# A nanobody against ferrous iron transport protein A

How do you grip a surface where a glycine-rich loop, offering little but backbone, runs into a patch of nonpolar side chains with charges at its edge? That was the problem posed by this site on ferrous iron transport protein A from Candidatus Altiarchaeales. Nothing here rests on binding measurements: every structure and every effect was predicted.

The target sequence, possibly one domain of the protein: MRQRGSHRRGSGGGSLPLTMVEKGRKVRITSILCGQGLRHRLGDISLYEGAVVEVIRNDATGPVILKVLDSRVVVGRGQANKIMVNPI

The starting nanobody: QVQLVETGGGLVQPGGSLRLSCTASGFILEDYWTTWYRQAPGKQRELVAVIFPGTGSTNYTDSVRGRFTISRDNTKNMVYLQMNSLKPEDTAVYYCNVGRSTSWGQGTQVTVSS

A model of the two together, with the target as the first chain:
Amino acid sequence: MRQRGSHRRGSGGGSLPLTMVEKGRKVRITSILCGQGLRHRLGDISLYEGAVVEVIRNDATGPVILKVLDSRVVVGRGQANKIMVNPI
Amino acid sequence: QVQLVETGGGLVQPGGSLRLSCTASGFILEDYWTTWYRQAPGKQRELVAVIFPGTGSTNYTDSVRGRFTISRDNTKNMVYLQMNSLKPEDTAVYYCNVGRSTSWGQGTQVTVSS
């Protein structure tokens, strides 16, 4: 009997995938819906549950550009679609 | 406490249209990003559309883009989802919500069937 990880559902009712957030908004990451490999890679660039990021660029195509602390981070749209966020 | 009520669901034939309404008590929807989600039988709840505070800009999941339109009427404190060109795959319970909310309303059933 194997229980699914409940941490993948902890984002709350109104959270959004990062790809849906318009530029200029500051948001908090509530969950990352991916396997451990990708989760570790995102964590290495400061993208983890609880992190506050600002969306610098989010066009219909191309990567999402975030500001994390004083650094800019580039995230592919496929990866960004798995990052759930809430407003601060 | 946030209270959101979804209305406007019903039974409609493929190709038809429905307009869903989201009303709120106790707060002003214009100040929040407001979302529509849906949950089909046996599936997880999925995002459909979002409208952002202030700007009123919108975004949609790919499966509904071009067919659904989210809008807000600030004078009535309401958010709508206009659903056109409905398909059987759109059959689901539809929920509205706002950012930072942790609860769901009862939703409104949309059934697309001939």

Numbering ran sequentially along each chain, without an antibody scheme. Each candidate was built from the best design so far, the incumbent, and compared with it.

## The nonpolar patch and its rim

We begin in the binder's CDR1 with W33H, which ranked lower. Trp33 had rested against the target's Leu16, Val21, Val27, Val85, Asn86 and Pro87 and hydrogen-bonded to the Gly14 backbone. With histidine, no reliable pose emerged, perhaps because the smaller, more polar ring could not cover that patch.

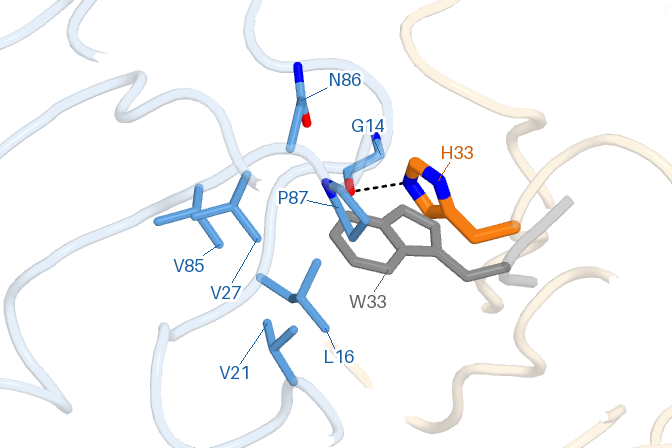
W33H near target Leu16, Val21, Val27 and Pro87, with the old side chain gray, the new one orange and target residues blue. Here and below, any dashes link polar atoms that lie close in one sampled model; a bond that most other predictions lack is treated as absent in the text.

V50Y/N59R, in CDR2, ranked far worse. Val50 had touched the target's Leu16, and Asn59 its Met20. Both replacements were bulkier, but the complex could not be modelled confidently, and the pairing hid which was responsible.

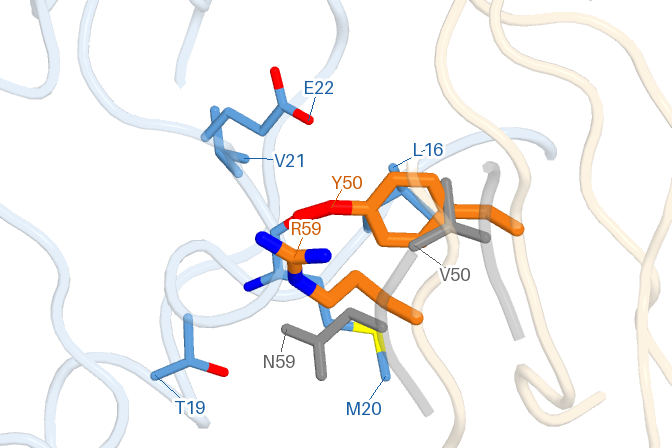
V50Y/N59R beside target Leu16 and Met20.

T55K/T102H left the ranking essentially unchanged, so the incumbent stayed. Thr55 in CDR2 had grazed the target's Glu22 and Arg25, and lysine found no lasting partner, despite the nearby acid. In CDR3, Thr102 had skimmed target Gly12 and Gly13, and histidine only brushed Gly12.

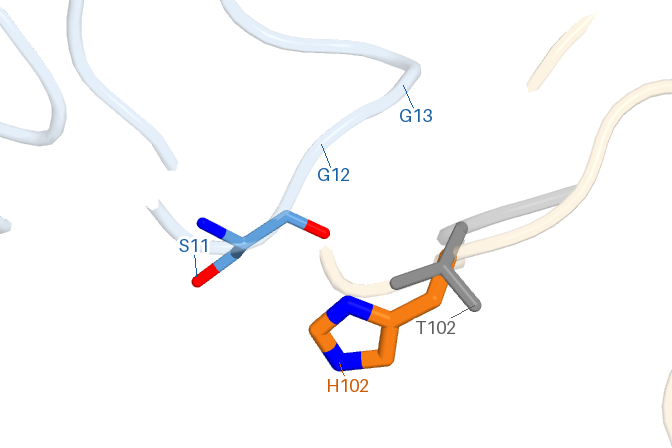
T102H near target Ser11, Gly12 and Gly13.

With P53G in CDR2, predicted binding was about the same, and proline was retained. Glycine gave up the ring's packing against target Arg25, and the binder's Leu47 lost touch with target Pro17. The backbone hydrogen bond to Arg25 survived, suggesting that the ring was dispensable.

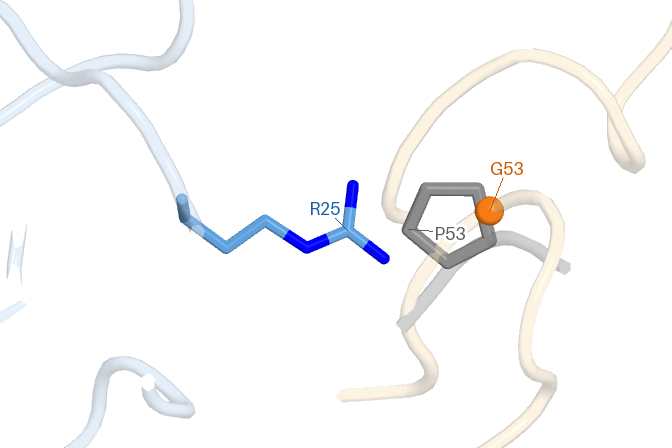
P53G next to target Arg25.

## CDR3 and the neighboring patch

G99V outperformed the incumbent in silico and replaced it. Gly99 in CDR3 had hardly reached the target's Gly14 and Pro87, whereas valine settled against Pro87, plausibly burying more nonpolar surface. Framework Tyr37 also gained contacts with target Gly12 and Gly13, while the binder's Trp33, Thr35 and Asn97 shed some packing.

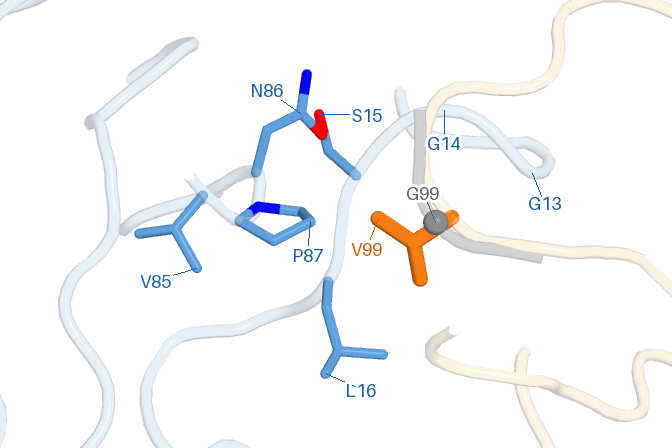
G99V among target Gly14, Leu16, Asn86 and Pro87.

Next came V50Y alone, and predicted binding was much weaker. Valine had been nestled against the target's Leu16 and Met20; tyrosine yielded no trustworthy pose. The large ring probably did not fit there, and it could have accounted for the earlier pair's result without help from N59R.

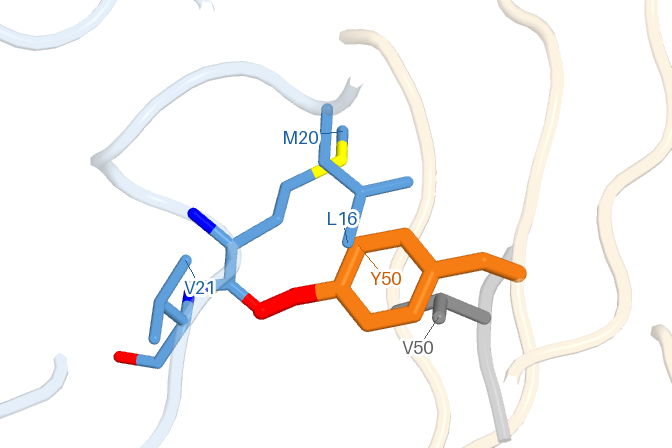
V50Y facing target Leu16, Met20 and Val21.

I28T/R100P ranked higher and became the incumbent. Position 28 in CDR1 had no persistent target contact before or after. Arg100 in CDR3 had hydrogen-bonded to the backbone of target Gly13, Gly14 and Pro87 and leaned on Pro87. Proline surrendered those bonds and lay against Asn86 and Pro87, while framework Trp104 left target Gly12. A stiffer loop may have helped, although neither substitution was tested alone.

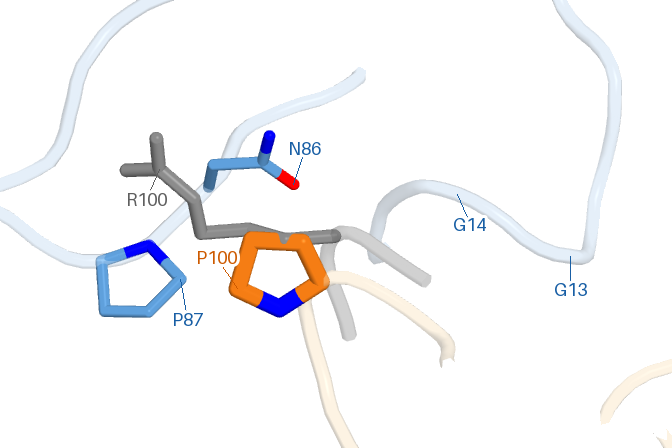
R100P near target Gly13, Gly14, Asn86 and Pro87.

V99G, restoring the original glycine, was far inferior by the score. Valine's packing on target Asn86 and Pro87 vanished and the pose shifted. Binder residues 99 and 102 made backbone hydrogen bonds with target Gly13, but Phe52 lost target Leu16 and Thr55 lost a hydrogen bond to Glu22. Apparently, bonds to the glycine-rich loop were poor compensation for the valine.

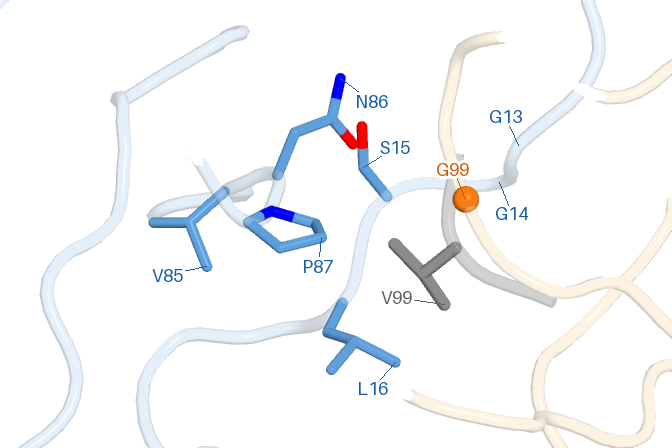
V99G among target Gly13, Gly14, Asn86 and Pro87.

## CDR2 and the glycine-rich loop

F52P/S101G underperformed by a wide margin in silico. Phe52 in CDR2 had spanned the target's Leu16, Val21, Glu22 and Arg25, while proline scarcely reached Arg25. In CDR3, Ser101 had hydrogen-bonded to the target's Gly13 backbone, and glycine merely grazed Gly14. The binder moved, and Pro53 lost its bond to Arg25. Losing the aromatic ring was a plausible cause, but the substitutions came together.

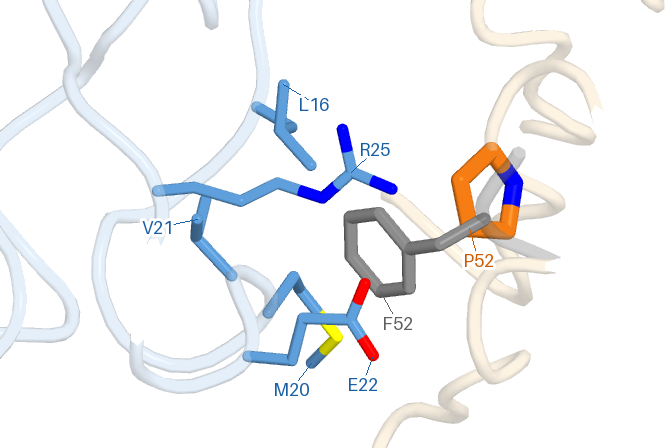
F52P beside target Leu16, Val21, Glu22 and Arg25.

For F52W, the ranking was far worse. Phenylalanine's contacts from target Leu16 across to Arg25 gave way to an uncertain pose. Tryptophan preserved aromatic character, so its size or shape was the likelier difficulty.

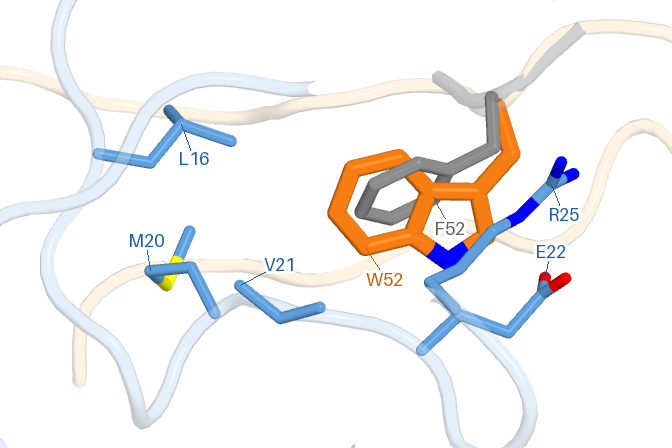
F52W amid target Leu16, Met20, Val21, Glu22 and Arg25.

S101G by itself ranked about level with the incumbent and was not adopted. The hydrogen bond to target Gly13 disappeared, leaving faint contact with Gly13 and Gly14 in a shifted pose. That this cost so little pointed to F52P as the main liability in the earlier pair.

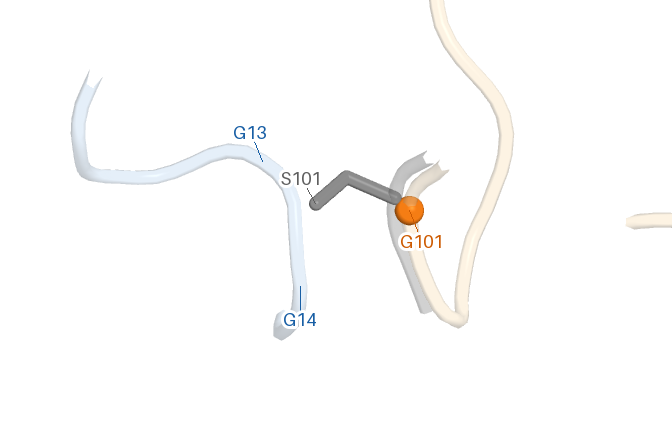
S101G near target Gly13 and Gly14, with the old binder laid onto the new pose.

P53I made predicted binding much weaker. Isoleucine kept the backbone hydrogen bond to target Arg25 but not proline's packing there, and the binder's Phe52 and Thr55 lost their holds on Leu16 and Glu22, respectively. Since glycine had been tolerated, the likely trouble was a bulky, branched side chain disturbing CDR2.

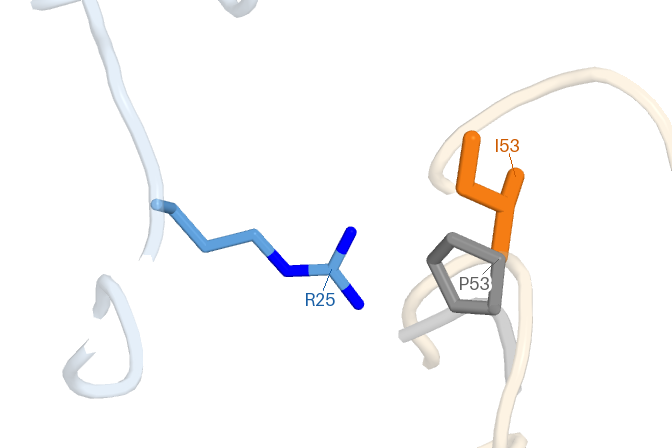
P53I next to target Arg25.

S57Y, also in CDR2, was superior by the score and took over as incumbent. Serine had hydrogen-bonded to the target's Glu22; tyrosine packed against that residue instead, and the binder's Trp33 regained contact with target Asn86. Glutamate has a nonpolar stem, and covering it may have been worth more than an exposed hydrogen bond competing with water.

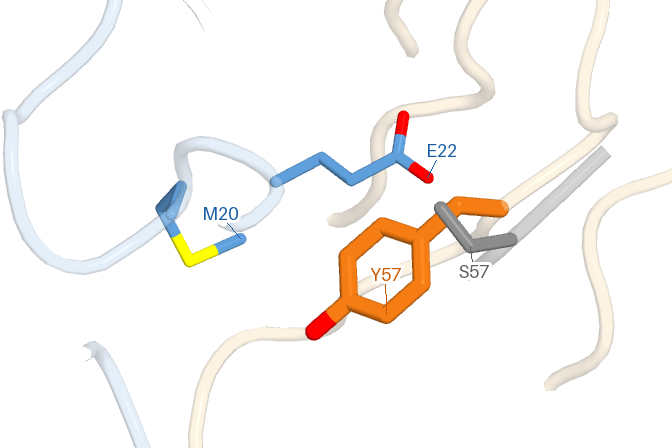
S57Y beside target Met20 and Glu22.

F52Y/P100V ranked far lower. Phe52 had covered target Leu16, Val21, Glu22 and Arg25, and Pro100 had met Asn86 and Pro87, but the candidate had no dependable pose. Either an added hydroxyl in a snug site or a looser CDR3 could have been responsible.

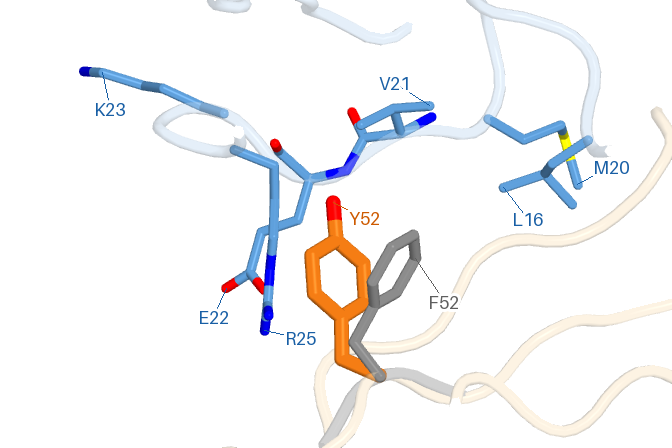
F52Y near target Leu16, Val21, Glu22 and Arg25, with the variant laid onto the earlier design's pose.

With F52T, predicted binding was much weaker, and the binder could not be placed with confidence. Threonine, short and polar, presumably could not bridge target Leu16 and Arg25 as phenylalanine had. Taken with the tryptophan result, this suggested a site selective for shape.

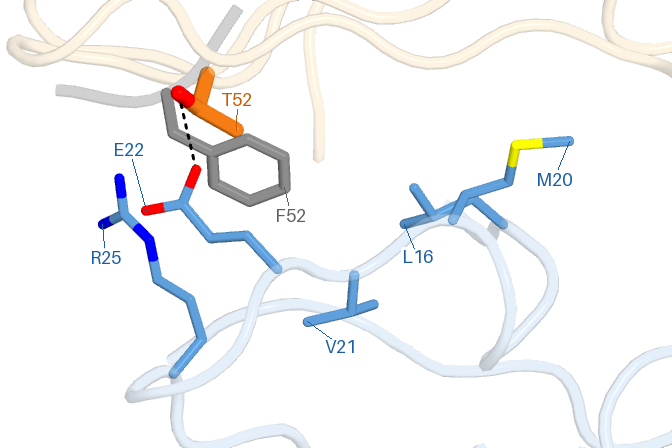
F52T facing target Leu16, Val21, Glu22 and Arg25.

## The flanks of CDR3

S101D made no appreciable difference to the ranking, and serine stayed. In this incumbent, Ser101 had touched target Gly14 and shared a backbone hydrogen bond with it. Aspartate kept only the packing, and its charge found no steady partner among the arginines of the target's N-terminal stretch.

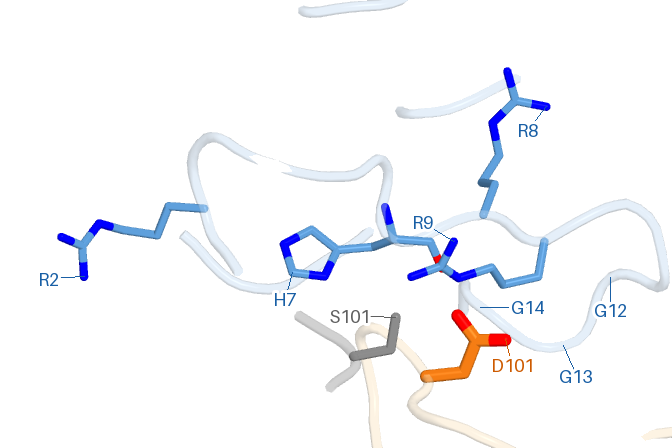
S101D near target Arg8, Arg9, Gly13 and Gly14.

T35R/P100Q was markedly inferior by the score. Thr35 in CDR1 had only skimmed target Leu16; arginine pressed against it and hydrogen-bonded to the backbone of Gly13 and Gly14. Glutamine, however, lost proline's contacts with target Asn86 and Pro87, and the binder's Phe52 came off Leu16, though Thr55 gained a bond to Arg25. Crowding by arginine, loss of proline, or both might have explained it.

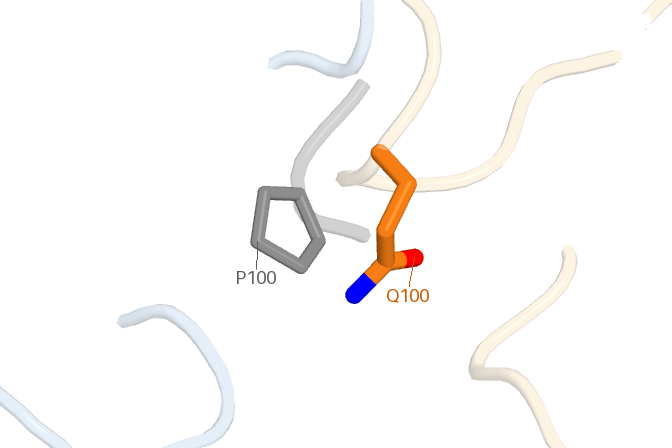
P100Q with the old binder laid onto the new pose and no target residue close enough to be drawn.

## The whole interface

The best design carried I28T/S57Y/G99V/R100P. It ranked far better than the start, with a confidently predicted interface.

Its sequence: QVQLVETGGGLVQPGGSLRLSCTASGFTLEDYWTTWYRQAPGKQRELVAVIFPGTGYTNYTDSVRGRFTISRDNTKNMVYLQMNSLKPEDTAVYYCNVVPSTSWGQGTQVTVSS

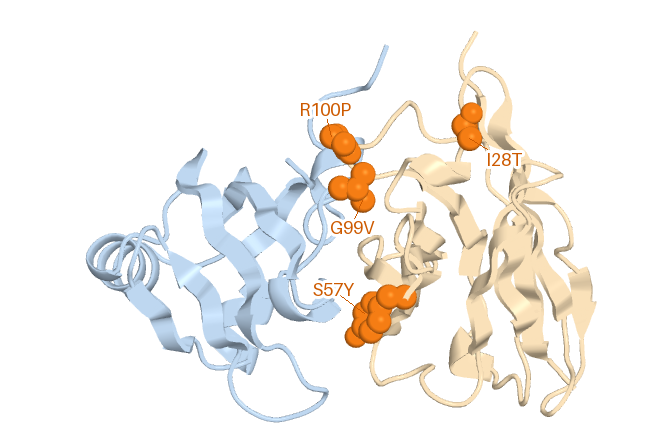
The final complex, with the target pale blue, the binder pale orange and side chains that differ from the start as orange spheres.

So what did this target want? The predictions favored well-fitted nonpolar packing around its Leu16. On the binder, that meant a broad Trp33 reaching toward Val27 and Pro87, a compact Val50 beside Leu16 and Met20, and Phe52 extending to Arg25. Framework Leu47 and Tyr37, along with Asn59, also contacted this region, though none was tested alone.

At the edges, the predictions favored a small hydrophobic residue, Val99, against the target's Asn86 and Pro87, and an aromatic Tyr57 against its Glu22. Pro100 probably suited the Pro87 edge too, but that position only ever changed alongside another. Position 53 accepted proline or glycine, each keeping the backbone bond to Arg25, and position 101 tolerated serine, glycine or aspartate.

The predictions argued against histidine at 33, bulk at 50 or 53, every tested replacement of Phe52, and glycine at 99. Above all, they discouraged giving up close packing for extra hydrogen bonds to the target's glycine-rich loop.